Researcher: This site on a winged helix-turn-helix domain-containing protein mixes exposed hydrophobic side chains with arginines and acidic groups, so a binder has to cover greasy surface without stranding charges away from water. Our starting point is an 84-residue minibinder.

The target sequence is: MTKHTSRFKNPLCPRAFRLMLALLNAPRSREECDRLAPASNSPHYIGILKKRLNLELPCERVPFITRDGTKSWYGRYHATPADKAKMREYLANVKAANDAQEKAPKGRG

The starting binder is: NEEDYYNYILMENMIDVLEMEIEIYKEIKKKGKKPPKGPSPSKKSILKLMKDIYKYGKAKFKGNKKIKKYFNKEMKELLKKLLN

In silico complex, binder last:
């Protein structure tokens, strides 16, 4: 098995990255996250975000009543101000890395 | 090459998320119904997200003029869609 080079710097997988961008914009229900990732198991990718970026991403239980009158709830993830700062730091770190590469006397290839 | 392919995928995913956010915002506005309690995408929040994405993409795609050109073009089209 060939190890991947450091030039990708362990980037977020596309599904987790998309959810990060969406959570910067607004809180998202589990169903919305499934569409945005896209994935049928978006909580898996929320877990990746929490671990990789050290985020809280609190999940609000939003009550609703089903058509048959049963009380239920759905989850809605929020990015706290601290979470958003960490997400933006992730975005900024890629910019700094690219600026350093541009200044190197020898580029790749 | 591999890095260019990765950056193309990354660019497409950023554009797709923005397009989906704009479509959600317009659907709420078009129907004229009050949103459910709780925050939802607004024009202001989408503009802030676009600014964050633009800064990221400008840095990330600096080494590939073709991808950078497509990214800038798509971001302009998305802004027009949001404001229209």
């Amino acid at each position: 098995m060939t190890k991947h080079t450091s030039r990708f710097k362990n980037p977020l997988c596309p599904r987790a990255f998309r959810l990060m961008l969406a959570l910067l914009n607004a809180p998202r229900s589990r169903e919305e996250c499934d569409r945005l990732a896209p994935a049928s198991n978006s909580p898996h990718y929320i877990g990746i975000l929490k671990k990789r970026l050290n985020l809280e991403l609190p999940c609000e239980r939003v009550p609703f009543i089903t058509r048959d009158g049963t009380k239920s709830w759905y989850g809605r993830y929020h990015a706290t101000p601290a979470d958003k700062a960490k997400m933006r730091e992730y975005l900024a770190n890629v910019k700094a890395a690219n600026d350093a590469q541009e200044k190197a006397p020898k580029g790749r290839g | 090459n591999e890095e260019d392919y990765y950056n193309y995928i990354l660019m497409e995913n950023m554009i797709d998320v923005l397009e989906m956010e704009i479509e959600i915002y317009k659907e709420i506005k078009k129907k004229g119904k009050k949103p459910p309690k709780g925050p939802s995408p607004s024009k202001k929040s989408i503009l802030k997200l676009m600014k964050d994405i633009y800064k990221y993409g400008k840095a990330k795609f600096k080494g590939n003029k073709k991808i950078k050109k497509y990214f800038n073009k798509e971001m302009k089209e998305l802004l027009k869609k949001l404001l229209n």

Modeller: All the structures and shifts in binding here come from computation, not experiment. Each variant carries mutations in the binder and is compared with the reference, the best design so far.

Researcher: What does E21D do in the first helix?

Modeller: It is predicted to be strongly deleterious. E21 forms a hydrogen bond with target N25 and a salt bridge with target R28. Aspartate keeps the charge but is one methylene shorter, which may strain those interactions, though the variant cannot be placed reliably enough to tell.

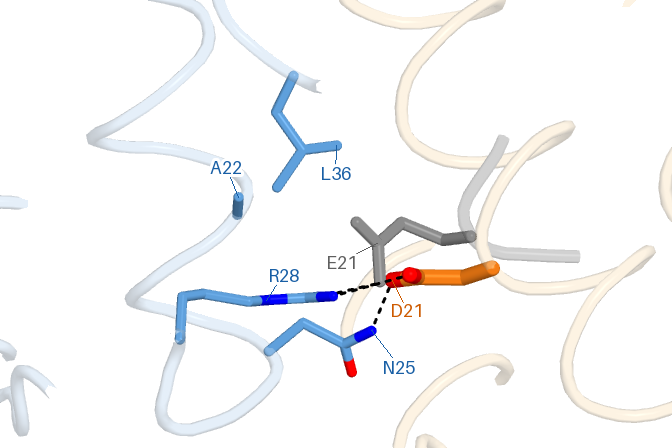
E21D is shown near target A22, N25, R28 and L36, with the old side chain gray, the new one orange and target residues blue. Each close-up shows one of several predicted models, with close polar atoms joined by dashes; some don't hold up in repeat predictions, and the text doesn't count them.

Researcher: And P39S, in the loop between the helices?

Modeller: The calculation favors it, and it becomes the reference. Proline rests against target P27, whereas serine hydrogen-bonds to target E32 through both backbone and side chain. The gain plausibly comes from its hydroxyl and backbone NH, donors that proline lacks.

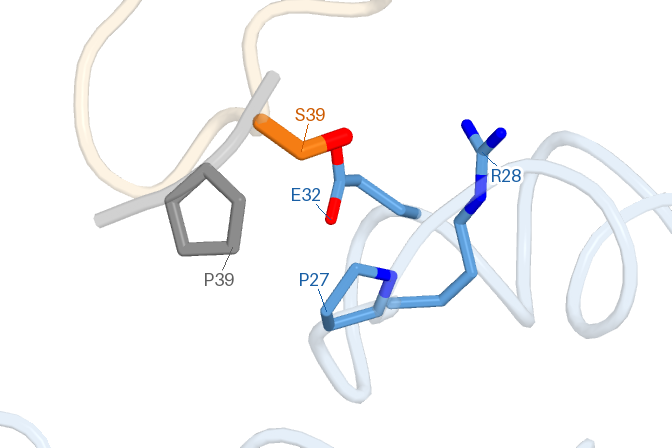
P39S is shown with target P27, R28 and E32, the old binder overlaid on the new pose.

Researcher: What about E21W?

Modeller: That variant is predicted to bind much more weakly, and no dependable binding mode emerges. Tryptophan cannot replace the salt bridge to target R28, and its bulk probably fits poorly beside target N25.

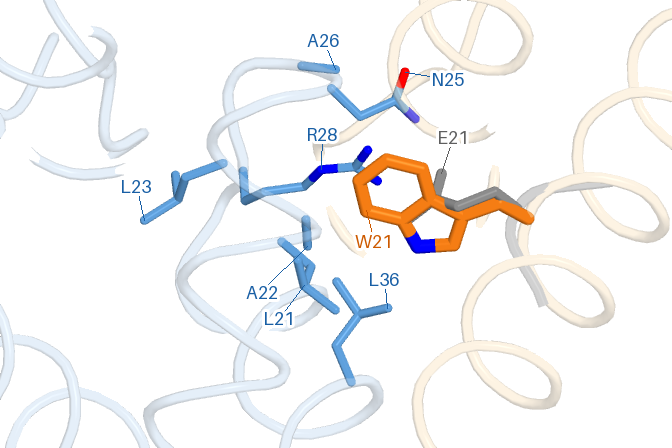
E21W is overlaid on the earlier pose, with target L21, A22, L23, N25, A26, R28 and L36.

Researcher: How does D16G fare in the first helix?

Modeller: The predicted effect is strongly negative. D16 lies against target R18 and pairs with its charge, while glycine hardly reaches it. New packing elsewhere, including binder I9 on target P14, does not compensate. The lost salt bridge is a likely cause, and glycine may also loosen the helix.

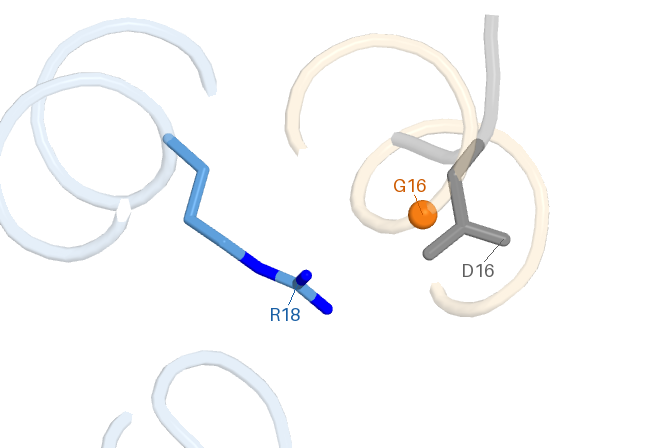
D16G is shown beside target R18.

Researcher: Suppose E2F and I53F come together, one in each helix.

Modeller: The pair is heavily disfavored by the calculation, leaving the binder's placement uncertain. In the reference, E2 has no lasting contact and I53 touches target L21. A ring at position 53 might crowd that spot, but the two mutations cannot be judged separately.

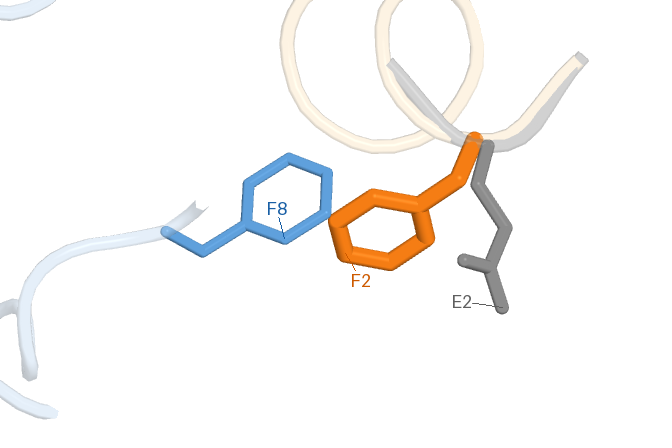
E2F is overlaid on the earlier pose, near target F8.

Researcher: And L10Q with A59V?

Modeller: Together they are predicted to diminish binding sharply, with no trustworthy pose. L10 in the first helix covers target F17, and A59 in the second meets target K95. A polar amide may be a poor partner for the aromatic ring, and branched valine suits helices less well than alanine. Either could be responsible.

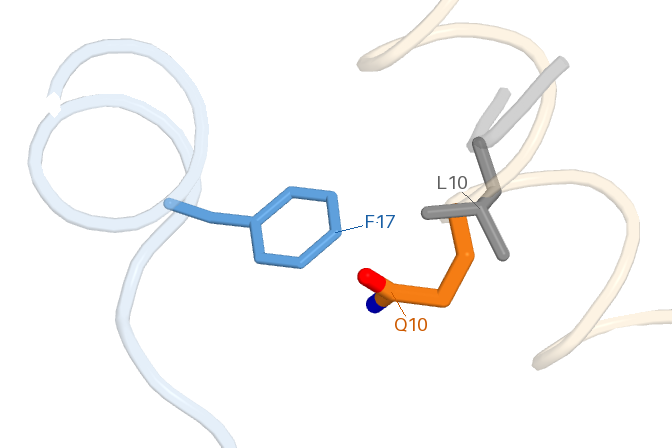
L10Q is shown beside target F17.

Researcher: What happens with M20F and N84Q?

Modeller: This pair is predicted to boost binding, and both mutations join P39S in the reference. M20, in the first helix, touches target L36; phenylalanine reaches target R35 as well, and binder E21 settles against target N25. A flat ring can lie along both leucine and arginine. Terminal position 84 makes no persistent contact either way, so M20F is the likelier contributor, although it is not isolated.

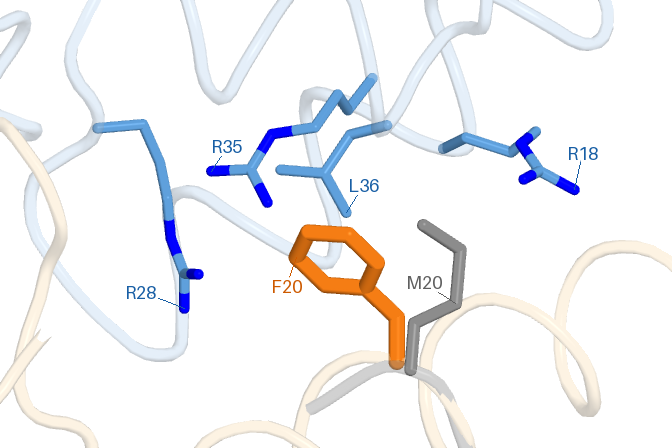
M20F is shown with target R18, R28, R35 and L36.

Researcher: What does L10Y do?

Modeller: It is predicted to be highly deleterious. Leucine's contact with target F17 disappears, and tyrosine finds no stable partner. The binder shifts, its Y56 also leaves target F17, and its S39 loses hydrogen bonds to target R28 and E32. This suggests that the spot suits a compact, nonpolar side chain, which would fit the L10Q variant too.

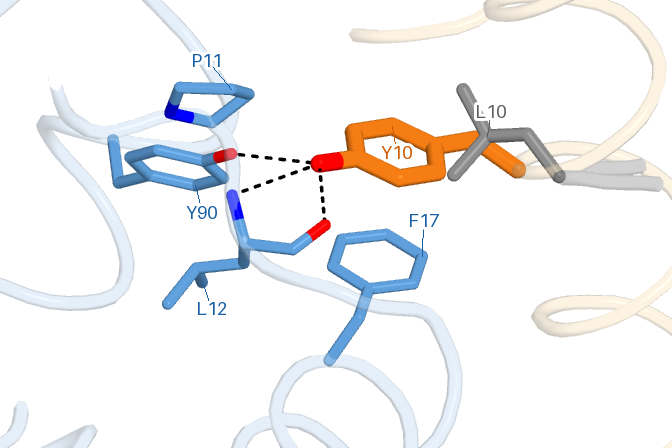
L10Y is shown with target P11, L12, F17 and Y90.

Researcher: And N13S, a turn further along that helix?

Modeller: Much weaker binding is predicted. Yet serine, like asparagine, touches target R18 and hydrogen-bonds to it, so the local contacts do not explain the result. The first helix gains some contacts, while binder K37 in the loop loses its hold on target S29, F64 and Y74, which may be the cost.

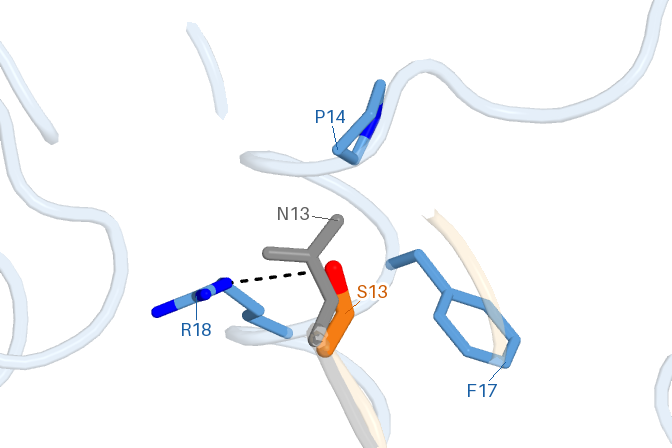
N13S is shown with target P14, F17 and R18.

Researcher: How does E21D behave in the present reference?

Modeller: Its predicted effect is negative, though less severe than before. Aspartate keeps the hydrogen bond to target N25 and the salt bridge to target R28, but loses glutamate's packing against N25. Binder V17 picks up target A22 without making up the difference. Length, as well as charge, appears to matter at position 21.

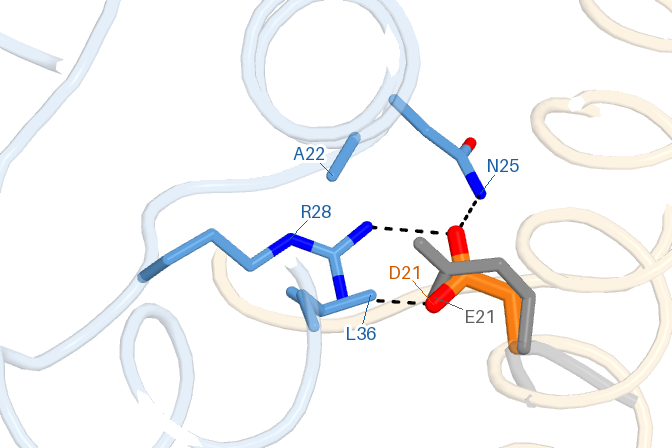
E21D is shown with target A22, N25, R28 and L36.

Researcher: What about D16E with L49Q?

Modeller: The calculation strongly disfavors them. Glutamate preserves the salt bridge to target R18. In the second helix, however, L49 nestles against target L21, L24 and N25, whereas glutamine only grazes N25. The binder moves, and its M14 comes off target F17. Losing leucine's hydrophobic contacts seems the likelier cause, but D16E may share the blame.

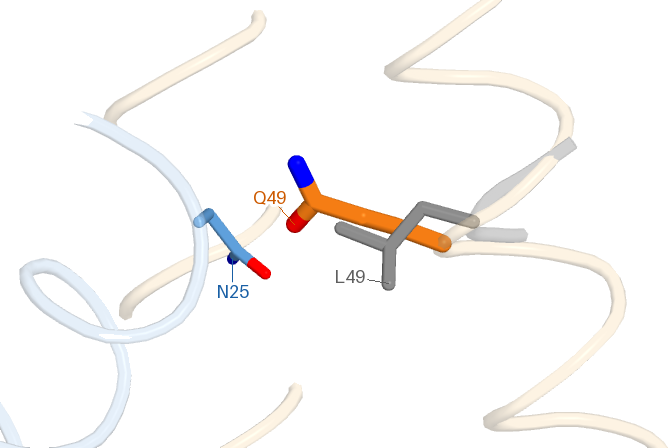
L49Q is shown with target N25, the old binder overlaid on the new pose.

Researcher: And S39N in the loop?

Modeller: It is predicted to diminish binding. Serine hydrogen-bonds to target R28 and E32; asparagine instead bonds to and leans on target R76. Binder K37 also loses target S29, F64 and Y74. The larger amide may draw the loop away from a better arrangement.

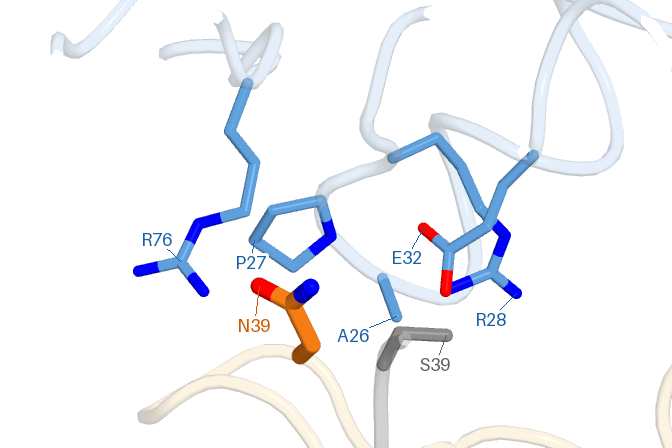
S39N is shown with target A26, P27, R28, E32 and R76.

Researcher: What comes of F20K plus Y56R?

Modeller: A large negative effect is predicted, and the complex has no reliable arrangement. F20 covers target R35 and L36, while Y56 in the second helix lies against target F17, L91 and V94. Both rings give way to flexible cations, which probably cover hydrophobic surface poorly and may be repelled by target arginines. Their separate effects are unknown.

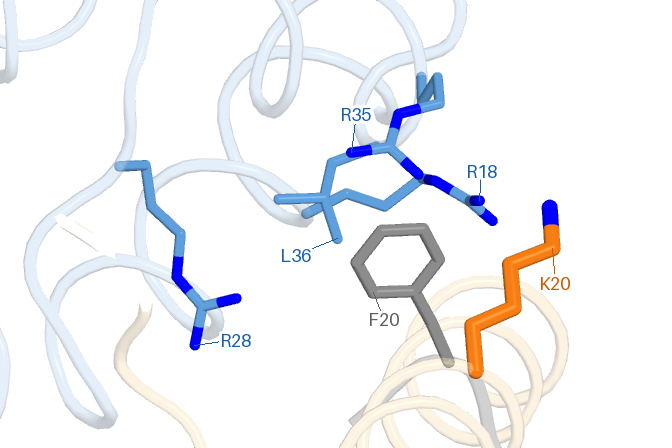
F20K is overlaid on the earlier pose, with target R18, R28, R35 and L36.

Researcher: And D16V with K60S?

Modeller: This variant is predicted to bind far more weakly. Valine touches target R18 but cannot form aspartate's salt bridge. At the end of the second helix, serine gives up lysine's contact with target V94 and merely brushes target K95 and N98. The binder shifts, and its E21 lets go of target N25. Lost charge pairing and lost packing could both contribute.

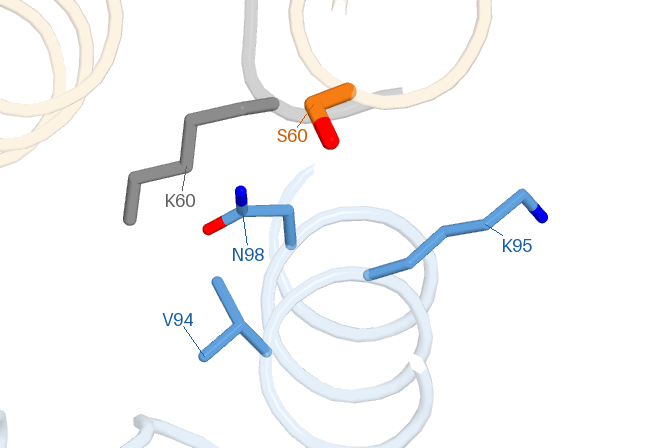
K60S is shown with target V94, K95 and N98.

Researcher: How about F20L with K48T?

Modeller: The combination is predicted to be deleterious. Leucine keeps target L36 but not R35. In the second helix, threonine removes a positive charge near target R88, along with lysine's packing there. Binder E23 and E27 gain salt bridges to target R35, but binder K37 loses target S29, F64 and Y74. The result fits a preference for a ring at position 20 without proving it.

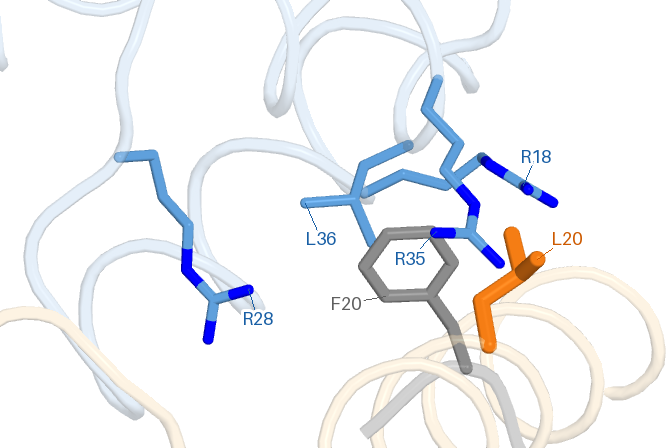
F20L is shown with target R18, R28, R35 and L36.

Researcher: What about N13S with K60M?

Modeller: Tighter binding is predicted, and both mutations enter the reference. Lysine touches target V94, whereas methionine covers target L91 and V94 and makes a backbone hydrogen bond to target N98. S13 keeps the hydrogen bond to target R18 and adds contact with target F17. The pose changes: binder E2 pairs with target R7 and binder N7 bonds to target N98, while E21 loses target N25 and nears the like charge of target E32, and S39 loses its bond to target R28. Since N13S alone is strongly disfavored in the same background, K60M makes the difference, plausibly by matching a hydrophobic patch. Whether it needs S13 is unknown.

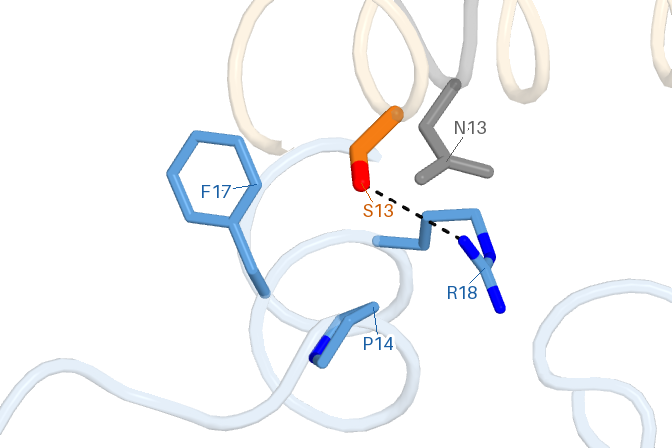
N13S is shown with target P14, F17 and R18.

Researcher: Which design comes out best overall?

Modeller: The one carrying N13S, M20F, P39S, K60M and N84Q. It is predicted to bind much more tightly than the starting design, with a confidently modelled interface.

Its sequence is: NEEDYYNYILMESMIDVLEFEIEIYKEIKKKGKKPPKGSSPSKKSILKLMKDIYKYGKAMFKGNKKIKKYFNKEMKELLKKLLQ

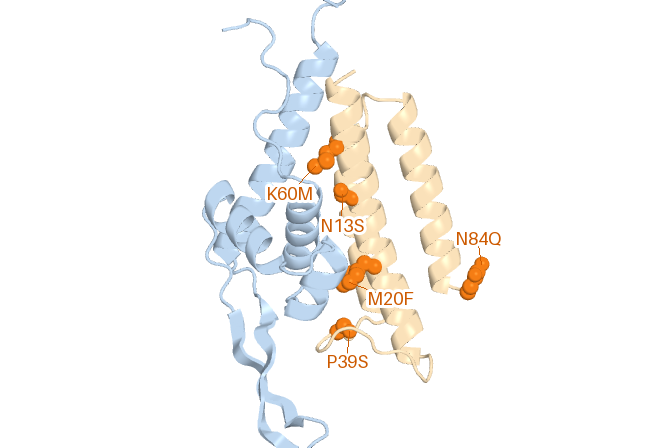
The whole final complex is shown with the target pale blue, the binder pale orange and side chains that differ from the start as orange spheres.

Researcher: So what does this target want from a binder?

Modeller: The predictions favor fitted hydrophobic contacts from both helices. In the first, that means leucine at binder position 10 against target F17 and phenylalanine at 20 across target R35 and L36. In the second, it means keeping L49, I53 and Y56 near target L21, L24 and N25, with methionine at 60 on target L91 and V94, although that evidence comes from paired mutations.

Among polar positions, they favor an acid at 16 for target R18, full-length glutamate at 21 for target R28, and a small serine at 39 beside target E32, with binder K37 resting on target F64 and Y74. Serine at 13 is favored only alongside M60. The predictions argue against removing those acids, shortening E21, putting asparagine at 39 or tyrosine at 10, and replacing the hydrophobic contacts with polar or positively charged side chains.